# Changes to a minibinder against an Fe2OG dioxygenase domain-containing protein

The target was an Fe2OG dioxygenase domain-containing protein from Gammaproteobacteria.

Target sequence: MVTPDRQHHFDTICQGLHQRGWAVVPDFLVQEQWQPLLLRARAIDHYQLAGVGRGDNLQHNDSVRISLIHWLNDNHAIDRSWLCVMEELRLCLNRSLFLGLFEFEAHYACYPPGAFYKRHLDAFKGTNNRIVSTVFYLNPDWGDDDGGNLAIYPEQTHQAMGGVIEVQPKAGTLVVFLSEDIPHEVLKTIKTRYSIAGWFRINPSIFGNLDPPG

Starting binder: MEIIEIILKDPQEFLKKNGFIIYEYLGPNKYILKTKDNKFYLLKAIPRFYKKKLLLEVKIIIKEIKR

Backbone model:
């Protein structure tokens, strides 16, 4: 069941995606809701080094990206709590914007001190059908001197503010953007920075005349 | 049977203006619509892309169905 506050957040996200291709929602979750996710992210024993590329061409390039990741598992109760919130968002995005999103995938990301991710787009060439990117931040007490901001580079043809928009990775903040349209960067962090990065995907058959059976 | 095929920037506004109510969700891109006169329609929604960029447009296909 979607609460009125959550429905308002979803409406803000749909409007932002429609109007400018992105949205930033501070306090998307309250502390009681995000704190278990932070504790989960801190407790993970086996982060893997994030790569650039895919499949046999997966590479680790420290001049482009230094981050650690752990994919969310639907069998873990804490991970499932976030996946359920994103399932609610998927339905709202589909019903409001008719995007045909059928799947959501997400991983925890850990950026240790000195880590970064240079300017990029989230959409990967080939079989990648990622349409909408999400980043949910888990860092309490984040200040101006801690680094680690998300830098968003909106296109000049949108009605959004020109230039660079920076978002501090403060706990409870959700950023949502169109994966192909919005270049972004994780600026070098001074402190360990936790987040959940996720993507809504479309079914490739939507581009043809054939839909999967129901 | 009539088929409506149209490209829209605001499909929700189109549905509202033409008296369509979303009656049932069949899947991420498939819906049953209903009108005041109790007619039912199948809606398919196809988001539009150009050079792999999502346009803020959706092609919708609406076909009357029998109940």
């Amino acid at each position: 069941m979607v609460t009125p506050d959550r429905q308002h957040h979803f409406d803000t996200i749909c409007q932002g995606l429609h109007q400018r291709g992105w949205a930033v929602v501070p306090d998307f979750l309250v502390q009681e809701q995000w704190q278990p996710l932070l504790l989960r992210a801190r407790a993970i024993d086996h982060y893997q080094l994030a790569g650039v590329g895919r499949g046999d061409n997966l590479q680790h390039n420290d001049s482009v990206r230094i981050s650690l990741i752990h994919w969310l598992n639907d069998n873990h109760a804490i991970d499932r709590s976030w996946l359920c919130v994103m399932e609610e968002l998927r339905l709202c995005l589909n019903r409001s914007l008719f995007l045909g999103l059928f799947e959501f995938e997400a991983h925890y990301a850990c950026y240790p001190p000195g880590a970064f991710y240079k300017r990029h787009l989230d959409a990967f060439k080939g079989t990648n059908n990622r349409i909408v990117s999400t980043v949910f931040y888990l860092n309490p007490d984040w200040g101006d001197d801690d680094g680690g901001n998300l830098a968003i580079y909106p296109e000049q043809t949108h009605q959004a503010m020109g230039g660079v928009i920076e978002v501090q990775p403060k706990a409870g903040t959700l950023v949502v953007f169109l994966s192909e349209d919005i270049p972004h960067e994780v600026l070098k962090t001074i402190k360990t920075r936790y987040s959940i990065a996720g993507w809504f995907r479309i079914n490739p058959s939507i581009f043809g005349n054939l839909d999967p059976p129901g | 049977m009539e088929i409506i095929e149209i490209i829209l920037k605001d499909p929700q506004e189109f549905l509202k203006k033409n008296g369509f109510i979303i009656y049932e969700y069949l899947g991420p891109n498939k819906y049953i619509l209903k009108t005041k006169d109790n007619k039912f329609y199948l809606l398919k929604a196809i988001p539009r892309f150009y050079k792999k960029k999502l346009l803020l447009e959706v092609k919708i296909i609406i076909k009357e169905i029998k109940r």

Every structure and every shift in binding described here was computed rather than measured.

## 1. Y31E

The first candidate carried Y31E in binder strand 3, where tyrosine had hydrogen-bonded to the backbone of target N94 and rested against F98. Predicted binding was weaker, and the start remained the running best. The binder could not be placed reliably; a short, negative side chain probably suited this hydrophobic spot poorly.

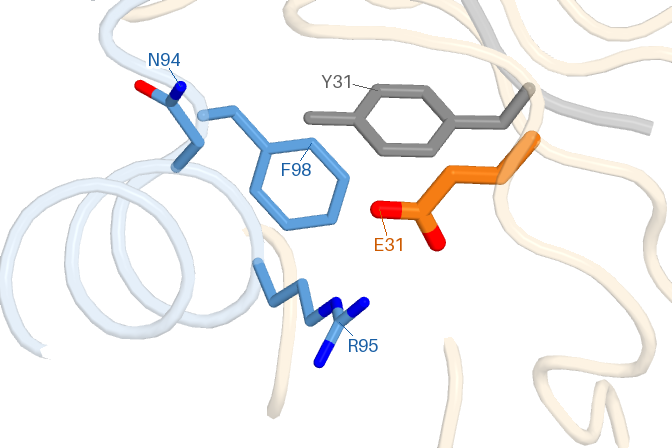
Y31E near target N94, R95 and F98, with the old side chain gray, the new one orange and target residues blue. Throughout, dashed lines are the polar contacts of just the one model drawn; the text goes by what most predictions agree on, which may be fewer bonds.

## 2. K30T

K30T replaced a strand 3 lysine that had no lasting target contact. Predicted binding was about the same, and the change was dropped. Threonine found no partner either, and binder L56 lost touch with target H18 at no evident cost.

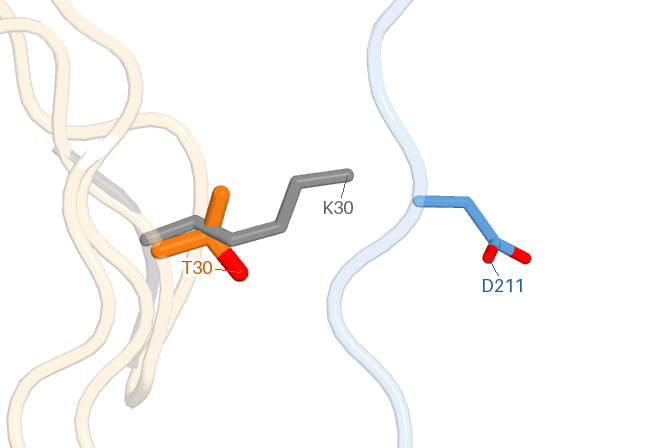
K30T, shown with target D211.

## 3. P28G

P28G removed a loop proline lying against target G100, L101 and F102. The prediction hardly moved, so proline stayed. Glycine only grazed target N94 and G100, but new contacts from binder I22 and Y25, to target F98 and N94 respectively, may have compensated.

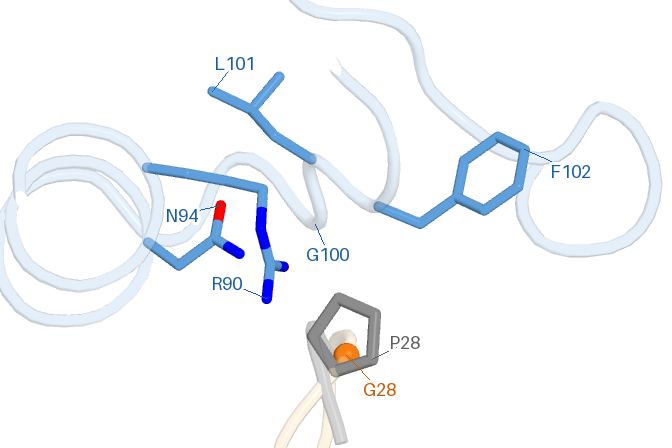
P28G beside target N94, G100, L101 and F102.

## 4. P28G, K53G and K59R

This candidate combined P28G, facing target G100 to F102, with K53G and K59R. Binder loop residue K53 had touched target D181, while K59 in strand 5 had no regular partner. Predicted binding stayed level, and none was kept. The binder's placement was too uncertain to explain the result.

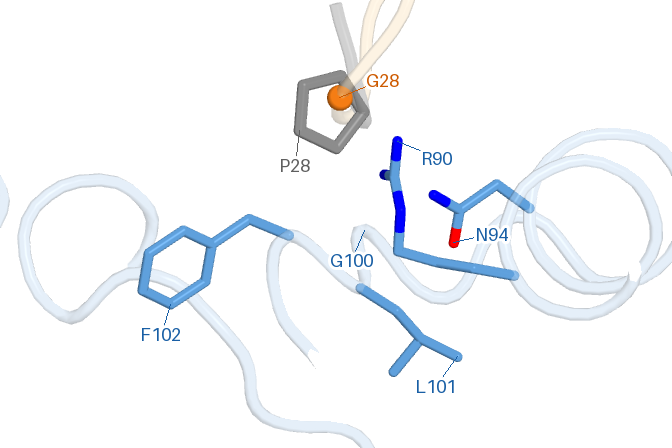
The P28G part of this candidate, with target N94, G100, L101 and F102.

## 5. A45S and I46R

A45S and I46R altered strand 4, where alanine had touched target F98 and isoleucine had lacked a stable contact. The pair gave a predicted gain and became the running best.

Serine kept the contact with target F98 and added a hydrogen bond to its backbone. Arginine lay along target F207 and L210 and formed a salt bridge with D211. The binder shifted: its D10 met target H18, its P47 met target I202, and its L54 replaced K53 at target D181, while its L56 left H18. A small hydroxyl could reach the backbone, and arginine offered both a nonpolar stem and a positive tip, so either change could have helped.

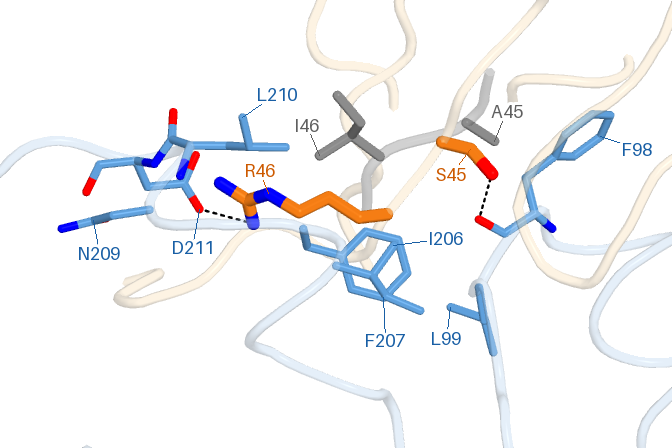
A45S and I46R with target F98, F207, L210 and D211.

## 6. D10H and N29Y

D10H and N29Y changed two loop residues. Aspartate had contacted target H18, and asparagine had brushed target G100, I206 and F207. By the model, this candidate was less likely to bind, and it was discarded. Tyrosine settled against target I206 and F207, but histidine scarcely reached H18. Either the diminished contact or the added bulk may have been responsible.

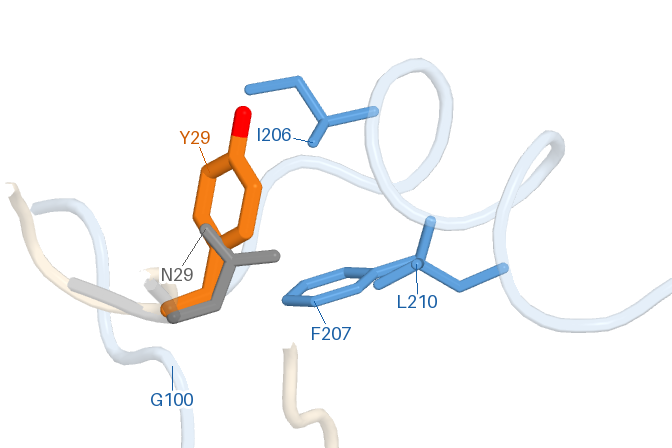
N29Y near target G100, I206 and F207.

## 7. K9R

K9R replaced a loop lysine in marginal contact with target H18. The change was predicted to strengthen binding and was carried forward. Arginine lay against target H18, with hydrogen bonds involving both residues' backbones, and binder K44 gained a hydrogen bond to the backbone of target N209. With charge conserved, arginine's reach and extra hydrogen-bond donors were the likely advantage.

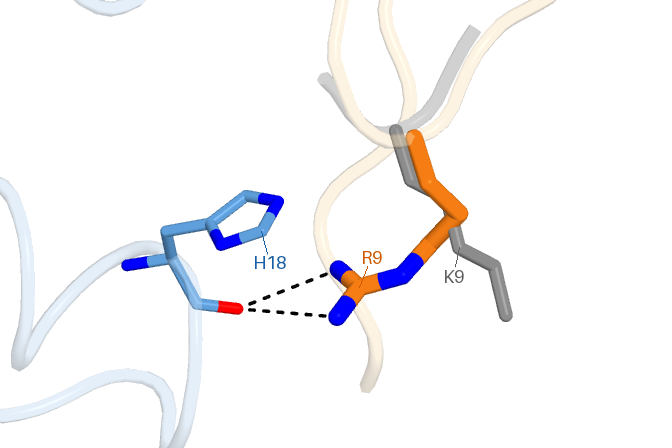
K9R beside target H18.

## 8. Q12H, Y50K and L54P

Q12H sat in helix 1, where glutamine had hydrogen-bonded to the backbone of target R95 and touched F98. Y50K and L54P sat in a loop, where tyrosine had skimmed target K125 and leucine had contacted target H158, D181 and I182. Predicted binding was stronger, and all three entered the running best.

Histidine retained glutamine's interactions and also touched target S96. Lysine had no persistent partner, and proline met target E155 and D181. Closer helix packing or a stiffer loop may have helped, but no single change could be credited.

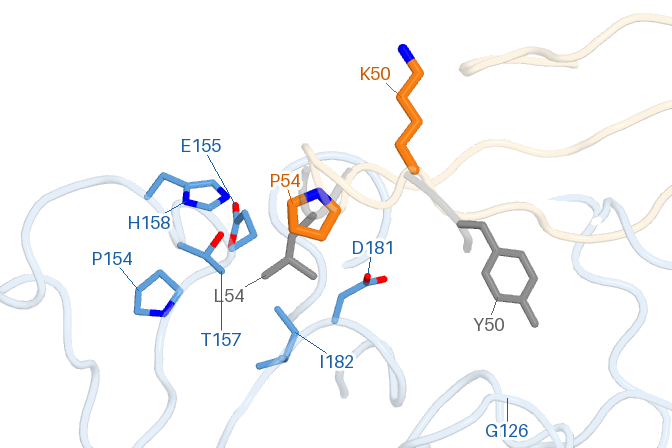
L54P and Y50K with target E155, H158, D181 and I182.

## 9. N29F and R46S

N29F replaced the loop asparagine, by then against target F207, and R46S removed the arginine spanning target F207, L210 and D211. A large predicted loss followed, and both were rejected. Phenylalanine touched target I206, while serine only brushed F98. Losing arginine's salt bridge and packing was a plausible cause, although an aromatic residue at binder position 29 had also accompanied the loss in candidate 6.

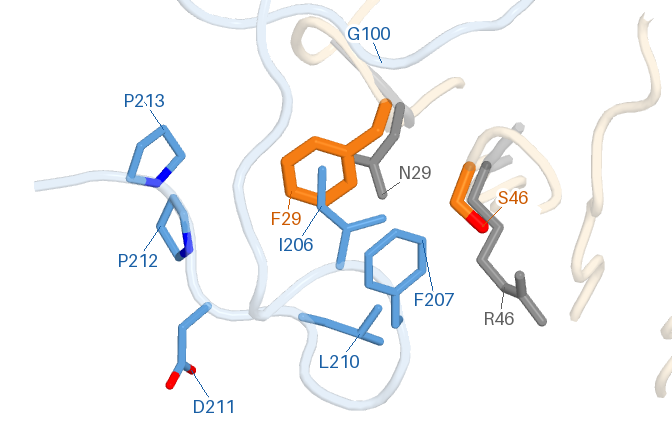
N29F and R46S with target I206, F207, L210 and D211.

## 10. L15A and R48N

L15A shortened a helix 1 leucine resting on target F98, and R48N replaced a loop arginine salt-bridged to target D211. Predicted binding was far weaker, so the running best stood. No dependable arrangement emerged. Reduced hydrophobic cover, the missing charge or both could have accounted for the loss.

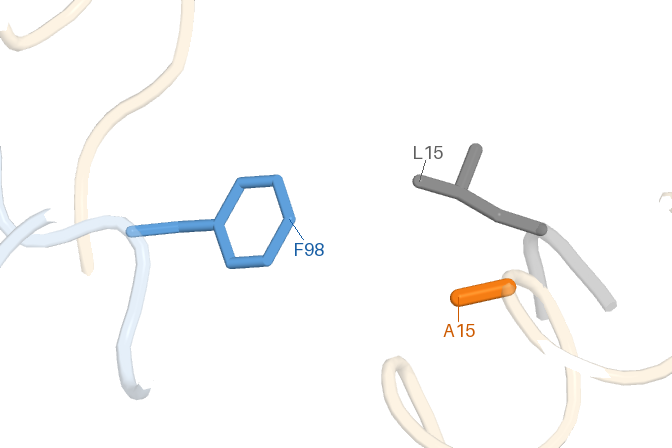
L15A near target F98, with the variant laid onto the earlier design's pose.

## 11. K51E

K51E reversed the charge of a loop lysine touching target P213. There was no clear predicted gain or loss, and lysine was retained. Glutamate made only glancing contact with target K125, suggesting that neither charge contributed much in this loop arrangement.

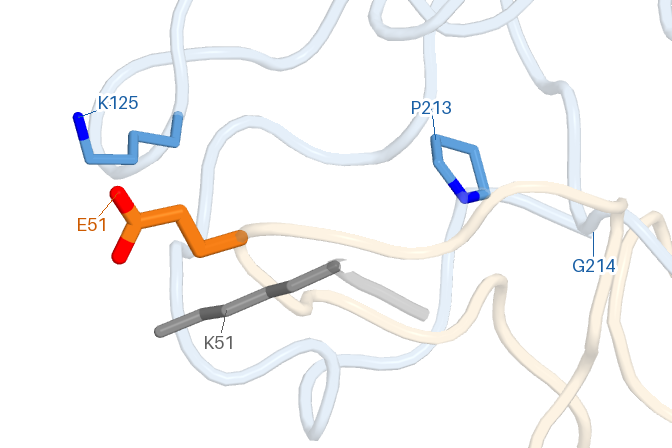
K51E with target K125, P213 and G214.

## 12. L15Y and R46V

L15Y enlarged the helix residue against target F98, while R46V replaced the arginine engaging target F207, L210 and D211. The pair was predicted to weaken binding greatly and was set aside.

Tyrosine touched target F98 and hydrogen-bonded to the backbone of R95, but valine held no contact. The binder moved, bringing its L8, D10 and P11 against target F98, H18 and L97, respectively. Binder R9 lost its hold on target H18, and binder H12 lost its bond to target R95. This second large loss without R46 pointed to the arginine, though the bulkier tyrosine may also have displaced the helix.

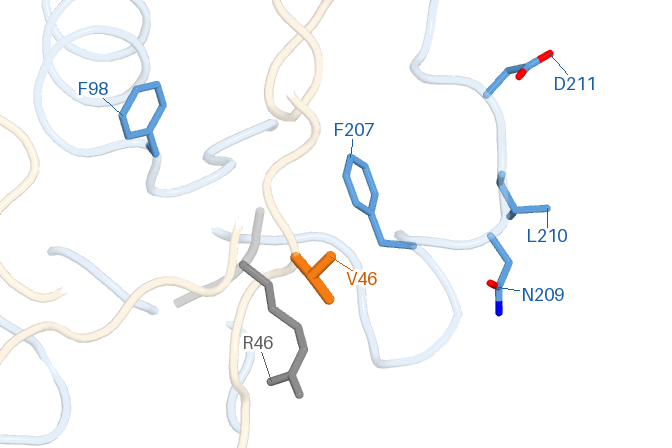
R46V with target F207, L210 and D211.

## 13. K52R

K52R exchanged a loop lysine that had no consistent target partner. Predicted binding was essentially unchanged, and the change was not adopted. Arginine also made no lasting contact, so the swap probably offered the target nothing new.

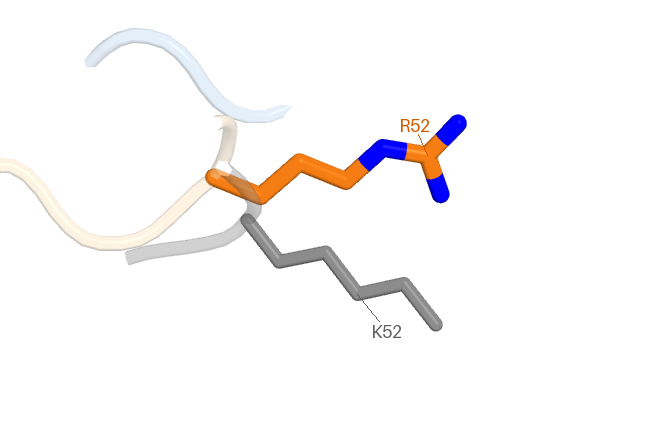
K52R, with no target residue near enough to draw.

## 14. K53G

K53G, now alone, removed a loop side chain that no longer held any target contact. The model made this candidate more likely to bind, and it became the running best. Glycine had no partner itself, but binder K51 gained a salt bridge to target D181 and binder L55 reached target R20. Glycine's backbone freedom may have let the loop resettle. Candidate 4 had included it without a gain, so any benefit apparently depended on the other residues present.

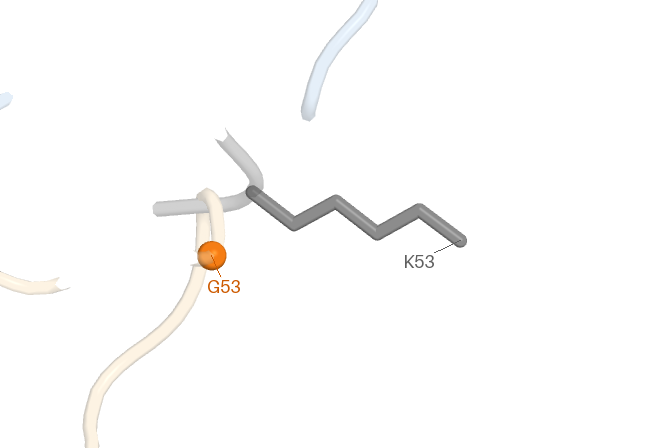
K53G, with no target residue within drawing range.

## 15. Y31R

Y31R replaced the strand 3 tyrosine that bonded to the backbone of target N94 and touched F98. Predicted binding held about steady, and tyrosine stayed. Arginine preserved both interactions and added a hydrogen bond to the backbone of target R95, while binder H12 gained one to that of target S96. Unlike glutamate, both tyrosine and arginine could donate a hydrogen bond from a long side chain, which may explain their equivalence.

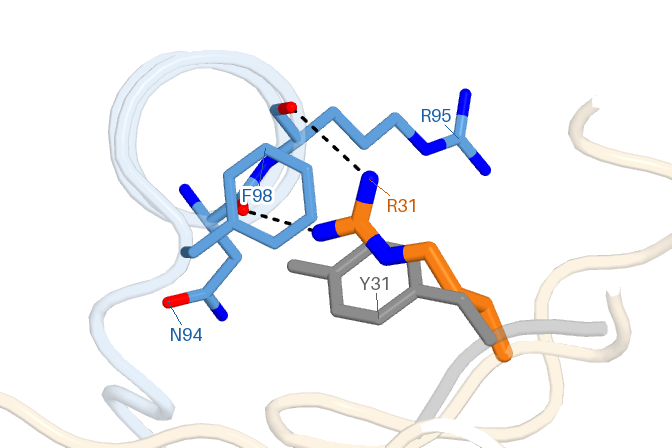
Y31R beside target N94, R95 and F98.

## 16. K51E

K51E was tried again, with the lysine now salt-bridged to target D181. The result was a predicted loss, and the change was rejected. Glutamate found no stable partner, and binder F49 lost contact with target I202. In contrast to candidate 11, the reversal removed a charge pair, which probably made it costly.

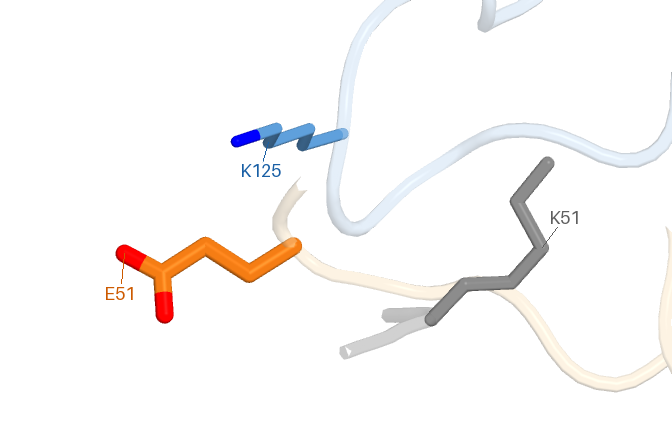
K51E near target K125, with the old binder laid onto the new pose.

## 17. R48L

R48L replaced a loop arginine that by then had no sustained target contact. Predicted binding weakened, so arginine stayed. Leucine likewise lacked a partner, and binder I61 gained contact with target L210. These contacts did not explain the loss, though longer-range attraction to target D211 may have mattered.

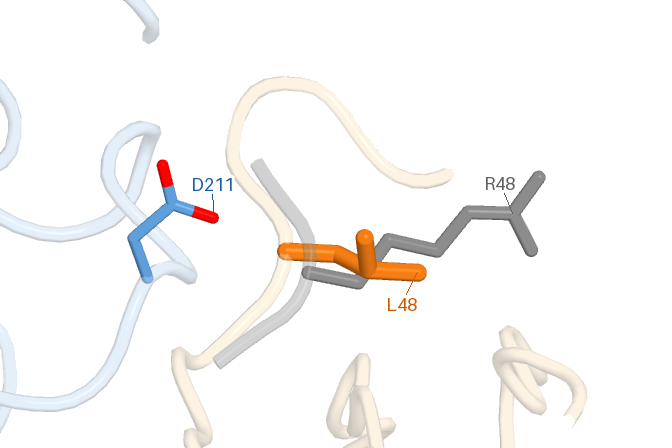
R48L, shown with target D211.

## The final design and what the predictions favored

Candidate 14 was the overall best, carrying K9R, Q12H, A45S, I46R, Y50K, K53G and L54P. Its predicted binding was far stronger than the start's, and its interface was modelled with confidence.

Final binder: MEIIEIILRDPHEFLKKNGFIIYEYLGPNKYILKTKDNKFYLLKSRPRFKKKGPLLEVKIIIKEIKR

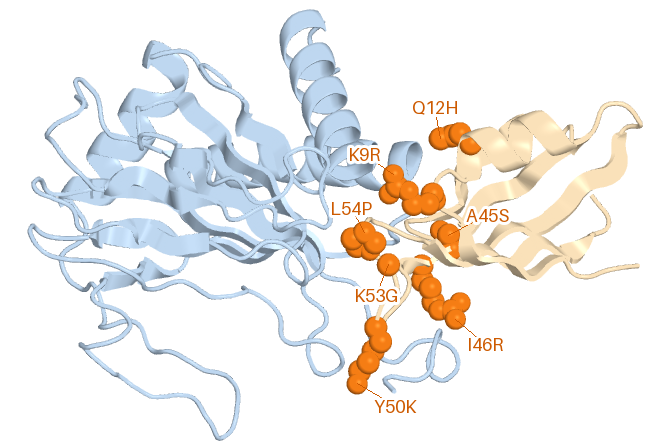
The whole final complex, with the target pale blue, the binder pale orange and side chains that differ from the start as orange spheres.

The predictions favored a largely hydrophobic cradle around target F98, built from binder P11, H12, L15, Y31, L43, S45 and V58. Within it, H12, Y31 and S45 hydrogen-bonded to the target backbone at R95, N94 and F98, respectively, and arginine served about as well as tyrosine at position 31. Binder P47, F49 and L56 extended the nonpolar contact across target L97, L99, I131, L178 and I202.

Around that core, the model preferred arginine at binder position 9, against target H18, and at position 46, along target L210. R46 was never changed alone, and its salt bridge to target D211 was absent from the final interface. In the following loop, the favored combination was R48, a flexible G53 and a positive K51 paired with target D181.

The predictions argued against glutamate at binder position 31, glutamate at 51 once the salt bridge had formed, and leucine at 48. On the less direct evidence of paired changes, they also discouraged shortening binder R46, replacing L15 with alanine or tyrosine, and placing an aromatic residue at position 29.